A binder for the halobacterial output domain-containing protein faces an acidic surface, with carboxylates scattered among small hydrophobic patches and exposed backbone. Burying a charge without a partner is costly, so which groups should be paired, which covered and which left to water?

The target sequence is: MTDNGDERESVYVETVDAWSHADPPSSALVESVASVRGREVESIQPLYEVVDPEALDELLIESGARVTEPVEIALNYDGFIVNIDSSGRLELHPAE

The starting minibinder, 93 residues long, is: MSEEQKERIRYLAKRLAQYAGGRSGAFAIFYRKIREAEKRGGISSLSDETLEELIEALAEDEEFYEEIEERGGEKALEKVREIVEELREIVNQ

Every structure and outcome here is computed, and none is measured in an assay.

## Trial 1: A17P and F27W

Do A17P and F27W sacrifice binding strength? Yes, predicted binding weakens. Binder Ala17 in helix 1 originally rests against target Val41, and Phe27 in helix 2 against target Glu42. The variant cannot be placed reliably, leaving the cause unclear.

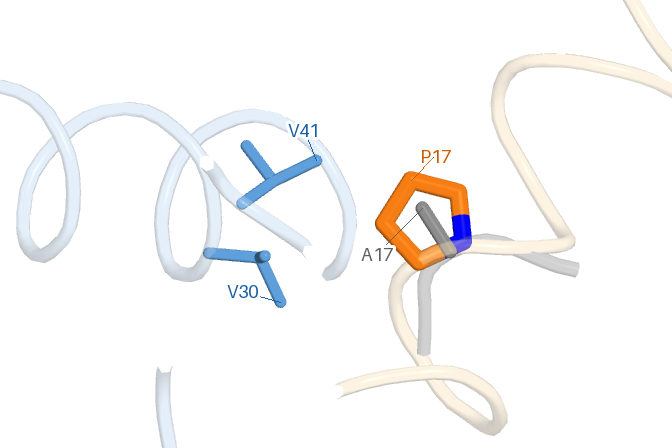
A17P near target Val30 and Val41, with the old side chain gray, the new one orange and target residues blue. The close-ups each come from a single predicted structure, whose polar contacts are dashed; the text goes by what most predictions agree on, which may be fewer bonds.

## Trial 2: E7K, A17P and G42S

Would E7K, A17P and G42S change how the binder holds its target? Yes, it is predicted to bind more strongly, and all three carry forward. Binder Pro17 keeps alanine's contact with target Val41, while positions 7 and 42 make no lasting contact before or after. Added positive charge may suit the acidic target, but the contacts don't explain the gain.

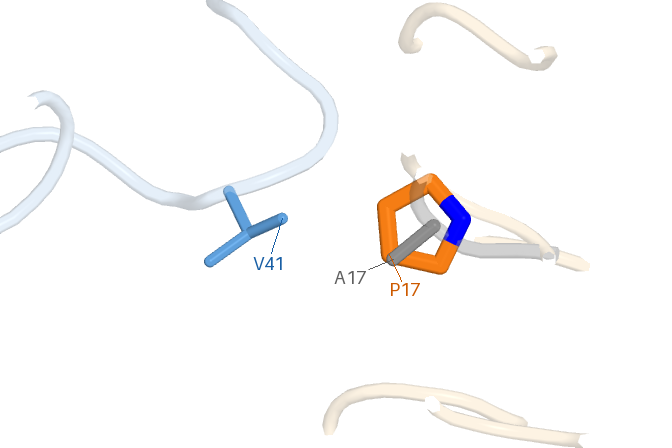
A17P beside target Val41.

## Trial 3: Y11V and K75R

Would skipping Y11V and K75R mean missing a better binder? No, predicted binding is about the same, and neither is kept. Binder Tyr11 lies against target His21, which the shorter valine only grazes. In helix 5, Lys75 brushes target Tyr48, whereas arginine forms a salt bridge with target Asp52. Loss and gain may cancel.

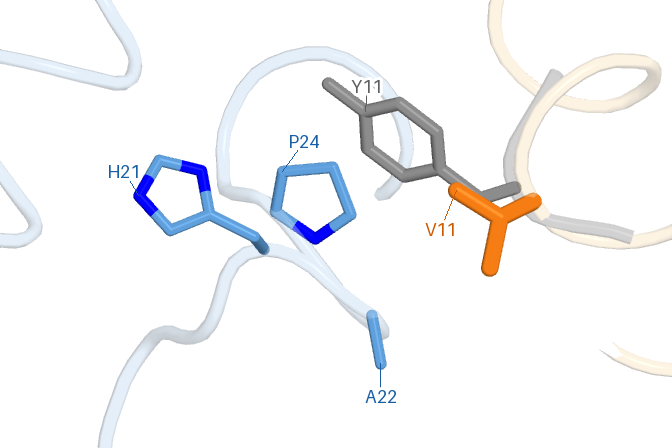
Y11V with target His21, Ala22 and Pro24.

## Trial 4: F27W

Does F27W alone cost binding strength? Yes, modelled binding falls below the best design so far. Binder Phe27 leans on target Glu42, and the bulkier tryptophan yields no trustworthy placement. The larger ring may be hard to accommodate in this design.

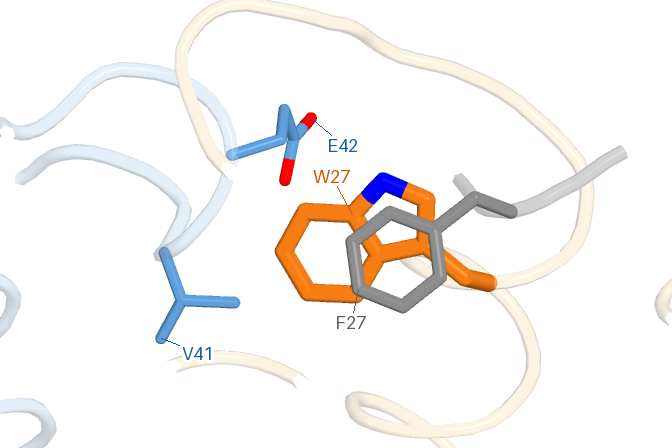
F27W near target Val41 and Glu42.

## Trial 5: A20K, R71M and G72S

Would A20K, R71M and G72S alter binding? Yes, it is predicted to be far weaker. In helix 4, binder Arg71 covers target Pro46 and pairs with Glu49, a salt bridge methionine cannot make. Binder Ala20 and Gly72 only skim the target. With the variant's position uncertain, no single substitution can be blamed.

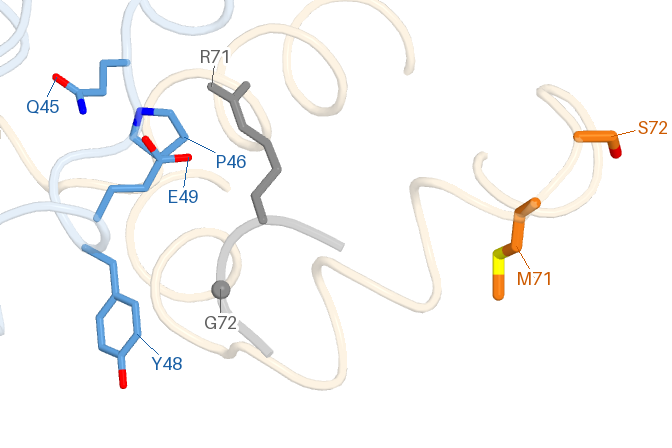
R71M and G72S laid onto the earlier design's pose, with target Gln45, Pro46, Tyr48 and Glu49.

## Trial 6: K14A

Would passing over K14A forfeit a better binder? No, predicted binding declines. Binder Lys14 in helix 1 touches target Ser27 and forms a salt bridge with Glu31. Alanine has neither the reach nor the charge, and new contacts elsewhere apparently fail to compensate.

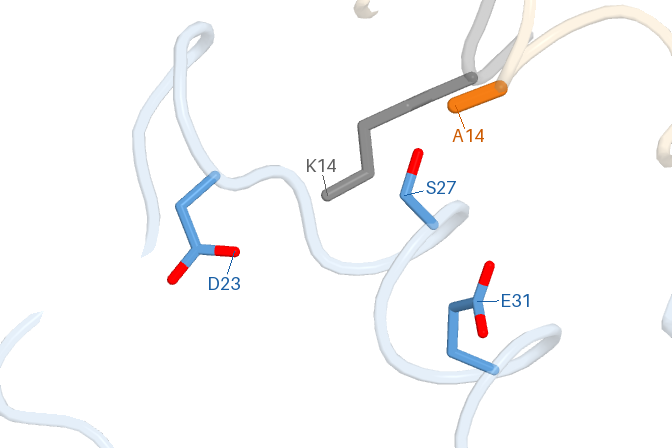
K14A with target Asp23, Ser27 and Glu31.

## Trial 7: R15K and Q18V

Do R15K and Q18V give up binding strength? Yes, computed binding weakens. Binder Arg15 hydrogen-bonds to target Ser26 and pairs with Glu54 and Asp57, while lysine merely grazes Glu54. Binder Val18 trades glutamine's hydrogen bonds to target Ser26 and Ser27 for nonpolar contact, and Lys14 loses its bridge to target Glu31. The combined polar losses may be too much.

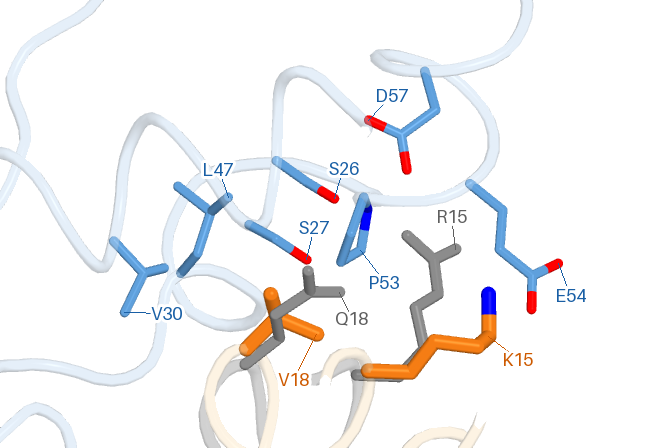
Q18V and R15K with target Ser26, Ser27, Val30, Leu47, Pro53, Glu54 and Asp57.

## Trial 8: F27W and G72L

Would F27W with G72L make any difference? Yes, predicted binding strengthens, and both carry forward. Where binder Gly72 only brushes target Tyr48, leucine covers Pro46, Tyr48 and Glu49. Binder Trp27 adds contact with target Val41, and the loop at Gly22 and Arg23 gains backbone hydrogen bonds to target Ile44 and Glu42. Since F27W alone hurts this same design, leucine makes the difference, probably by filling space that glycine leaves empty.

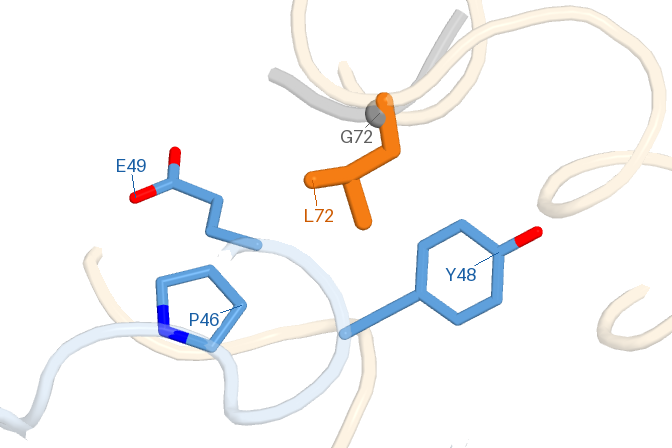
G72L with target Pro46, Tyr48 and Glu49.

## Trial 9: Q18V

Would leaving out Q18V mean missing a better binder? Yes, predicted binding improves, and it is kept. Glutamine's side-chain hydrogen bonds go, but binder Val18 nestles against target Ser26, Leu47 and Pro53 and retains the backbone bonds to Leu47 and Tyr48. A compact hydrophobe seems to suit this partly nonpolar spot. Trial 7 differs both in carrying R15K and in its parent design, and either could explain the contrast.

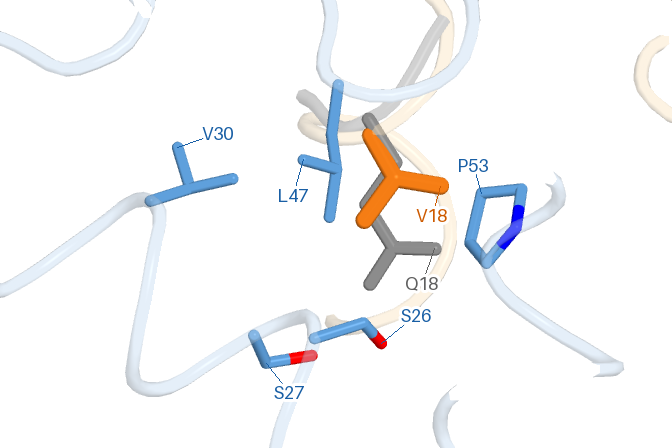
Q18V with target Ser26, Ser27, Val30, Leu47 and Pro53.

## Trial 10: Y19H, R32K and L72P

Do Y19H, R32K and L72P sacrifice strength? Yes, predicted binding drops sharply. Binder His19 loosens tyrosine's contact with target Tyr48, Lys32 loses arginine's salt bridge to target Glu42, and Pro72 retains only target Pro46. Proline may also distort helix 4, though any of these losses could matter.

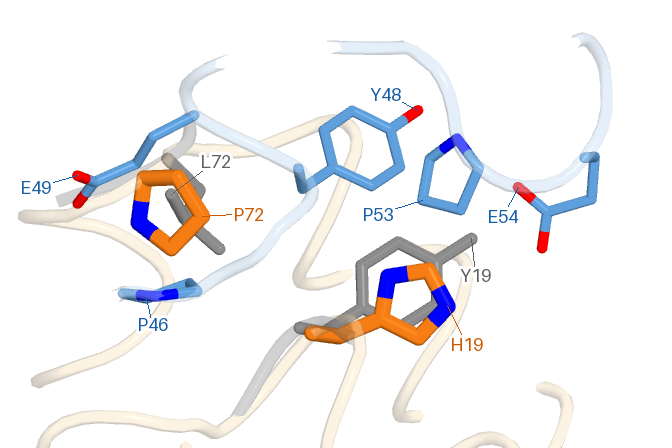
L72P and Y19H with target Pro46, Tyr48, Glu49, Pro53 and Glu54.

## Trial 11: R15K and A28K

Would R15K and A28K shift binding? No, the prediction is essentially unchanged, and neither is kept. Binder Lys15 gives up arginine's links to target Ser26 and Asp57, while Lys28 touches target Glu42 as alanine does. The extra positive charge might offset the loss, but the contacts don't show it.

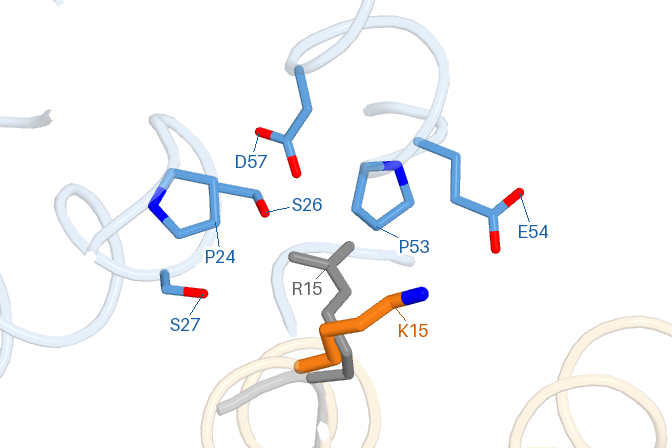
R15K with target Pro24, Ser26, Ser27, Pro53, Glu54 and Asp57.

## Trial 12: A26K

Would omitting A26K cost us a better binder? No, it is expected to bind about equally, so alanine stays. Neither residue at this helix 2 position holds on to the target, suggesting that an unpartnered charge here adds little.

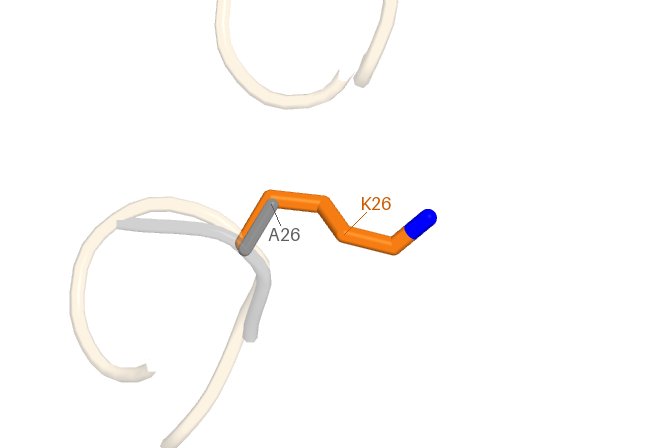
A26K, with no target residue close enough to draw.

## Trial 13: R10N and Y31K

Do R10N and Y31K cost strength? Yes, a great deal in the prediction. Binder Arg10 pairs with target Asp23 and hydrogen-bonds to the Ala22 backbone. Binder Tyr31 hydrogen-bonds to target Glu31 and covers Val41. Asparagine lacks the charge and lysine the ring, but the variant has no dependable placement to show which matters.

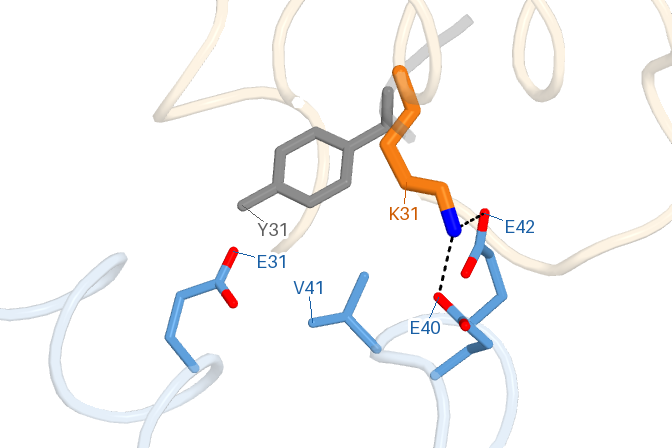
Y31K near target Glu31, Glu40, Val41 and Glu42.

## Trial 14: V18N and A76R

Would V18N and A76R change the binder's grip? Yes, modelled binding is far weaker. Binder Asn18 hydrogen-bonds to target Ser26 but loses valine's backbone bonds to Leu47 and Tyr48. In helix 5, Ala76 fits against target Tyr48, whereas arginine only skims Glu54. Either substitution could unseat the binder from this patch.

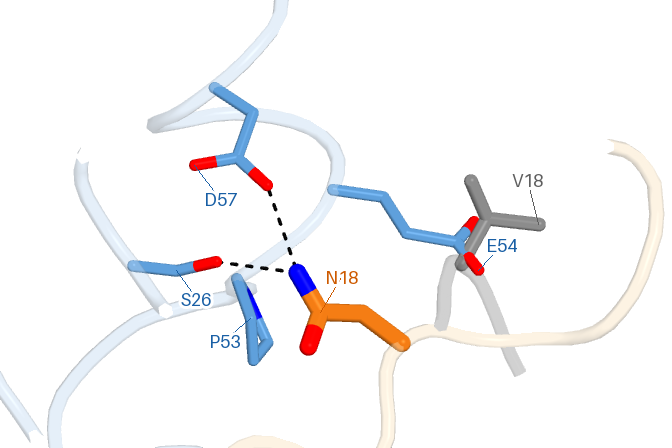
V18N, with the old binder laid onto the new pose, beside target Ser26, Pro53, Glu54 and Asp57.

## Trial 15: R15D, R35W and K75V

Would discarding R15D, R35W and K75V mean missing a better binder? No, predicted binding falls steeply. Binder Asp15 loses arginine's links to target Ser26 and Asp57 and brings negative charge to an acidic patch. Trp35 touches target Ala34 but forfeits arginine's bridge to Glu31, while position 75 still only brushes target Tyr48. Poorer charge matching is a plausible cause.

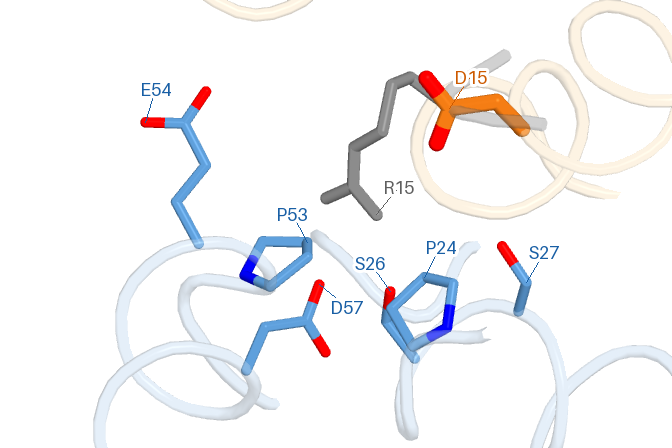
R15D with target Pro24, Ser26, Ser27, Pro53, Glu54 and Asp57.

## Trial 16: A13Y and K33E

Do A13Y and K33E sacrifice binding strength? No, predicted binding improves greatly, and both are kept. Binder Tyr13 just reaches target Glu31, which alanine does not, and position 33 stays out of contact. Nearby, binder Lys14 settles against target Glu31, Arg15 bonds to target Ser27 and Pro17 meets target Val30. Helix 1 may sit better, but these contacts hardly explain so large a gain.

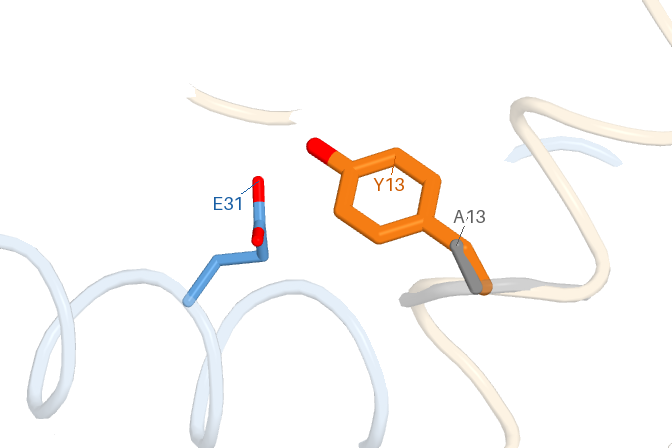
A13Y beside target Glu31, with the old binder laid onto the new pose.

## What this target wants

The best design overall comes from trial 16 and carries E7K, A13Y, A17P, Q18V, F27W, K33E, G42S and G72L. It is predicted to bind far better than the start, with a confidently modelled interface.

Its sequence is: MSEEQKKRIRYLYKRLPVYAGGRSGAWAIFYREIREAEKRGSISSLSDETLEELIEALAEDEEFYEEIEERLGEKALEKVREIVEELREIVNQ

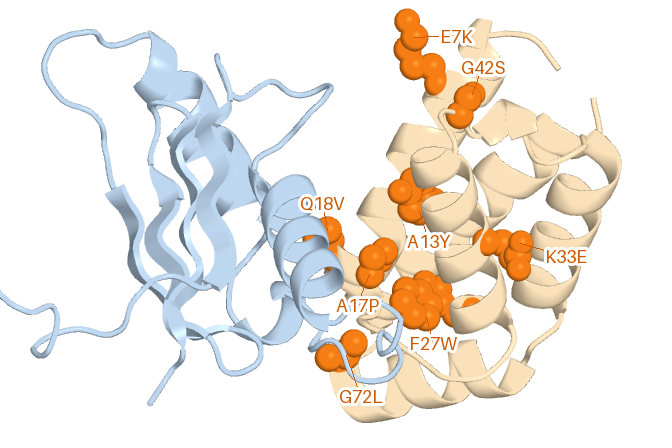
The final complex, target pale blue and binder pale orange, with side chains that differ from the start as orange spheres.

The predictions favor nonpolar side chains over the target's hydrophobic patches: compact valine at binder position 18 against target Val30, Leu47 and Pro53, and leucine at 72 over target Pro46. Binder Tyr19 and Ala76 cover target Tyr48, while Trp27 and Tyr31 cover target Val41. Backbone hydrogen bonds from binder positions 18, 22 and 23 secure the target's stretch from Glu42 to Tyr48.

Around these patches, the predictions favor long, positive side chains with acidic partners. Binder Lys14 and Arg35 meet target Glu31, and binder Arg15, Arg32, Arg71 and Lys79 pair with target Asp57, Glu42, Glu49 and Glu54, respectively.

They disfavor trimming binder Lys14 to alanine, or adding Trp27 without Leu72. Aspartate at 15, asparagine at 18, lysine at 31, proline at 72 and arginine at 76 also look best avoided, though each is seen only alongside other substitutions.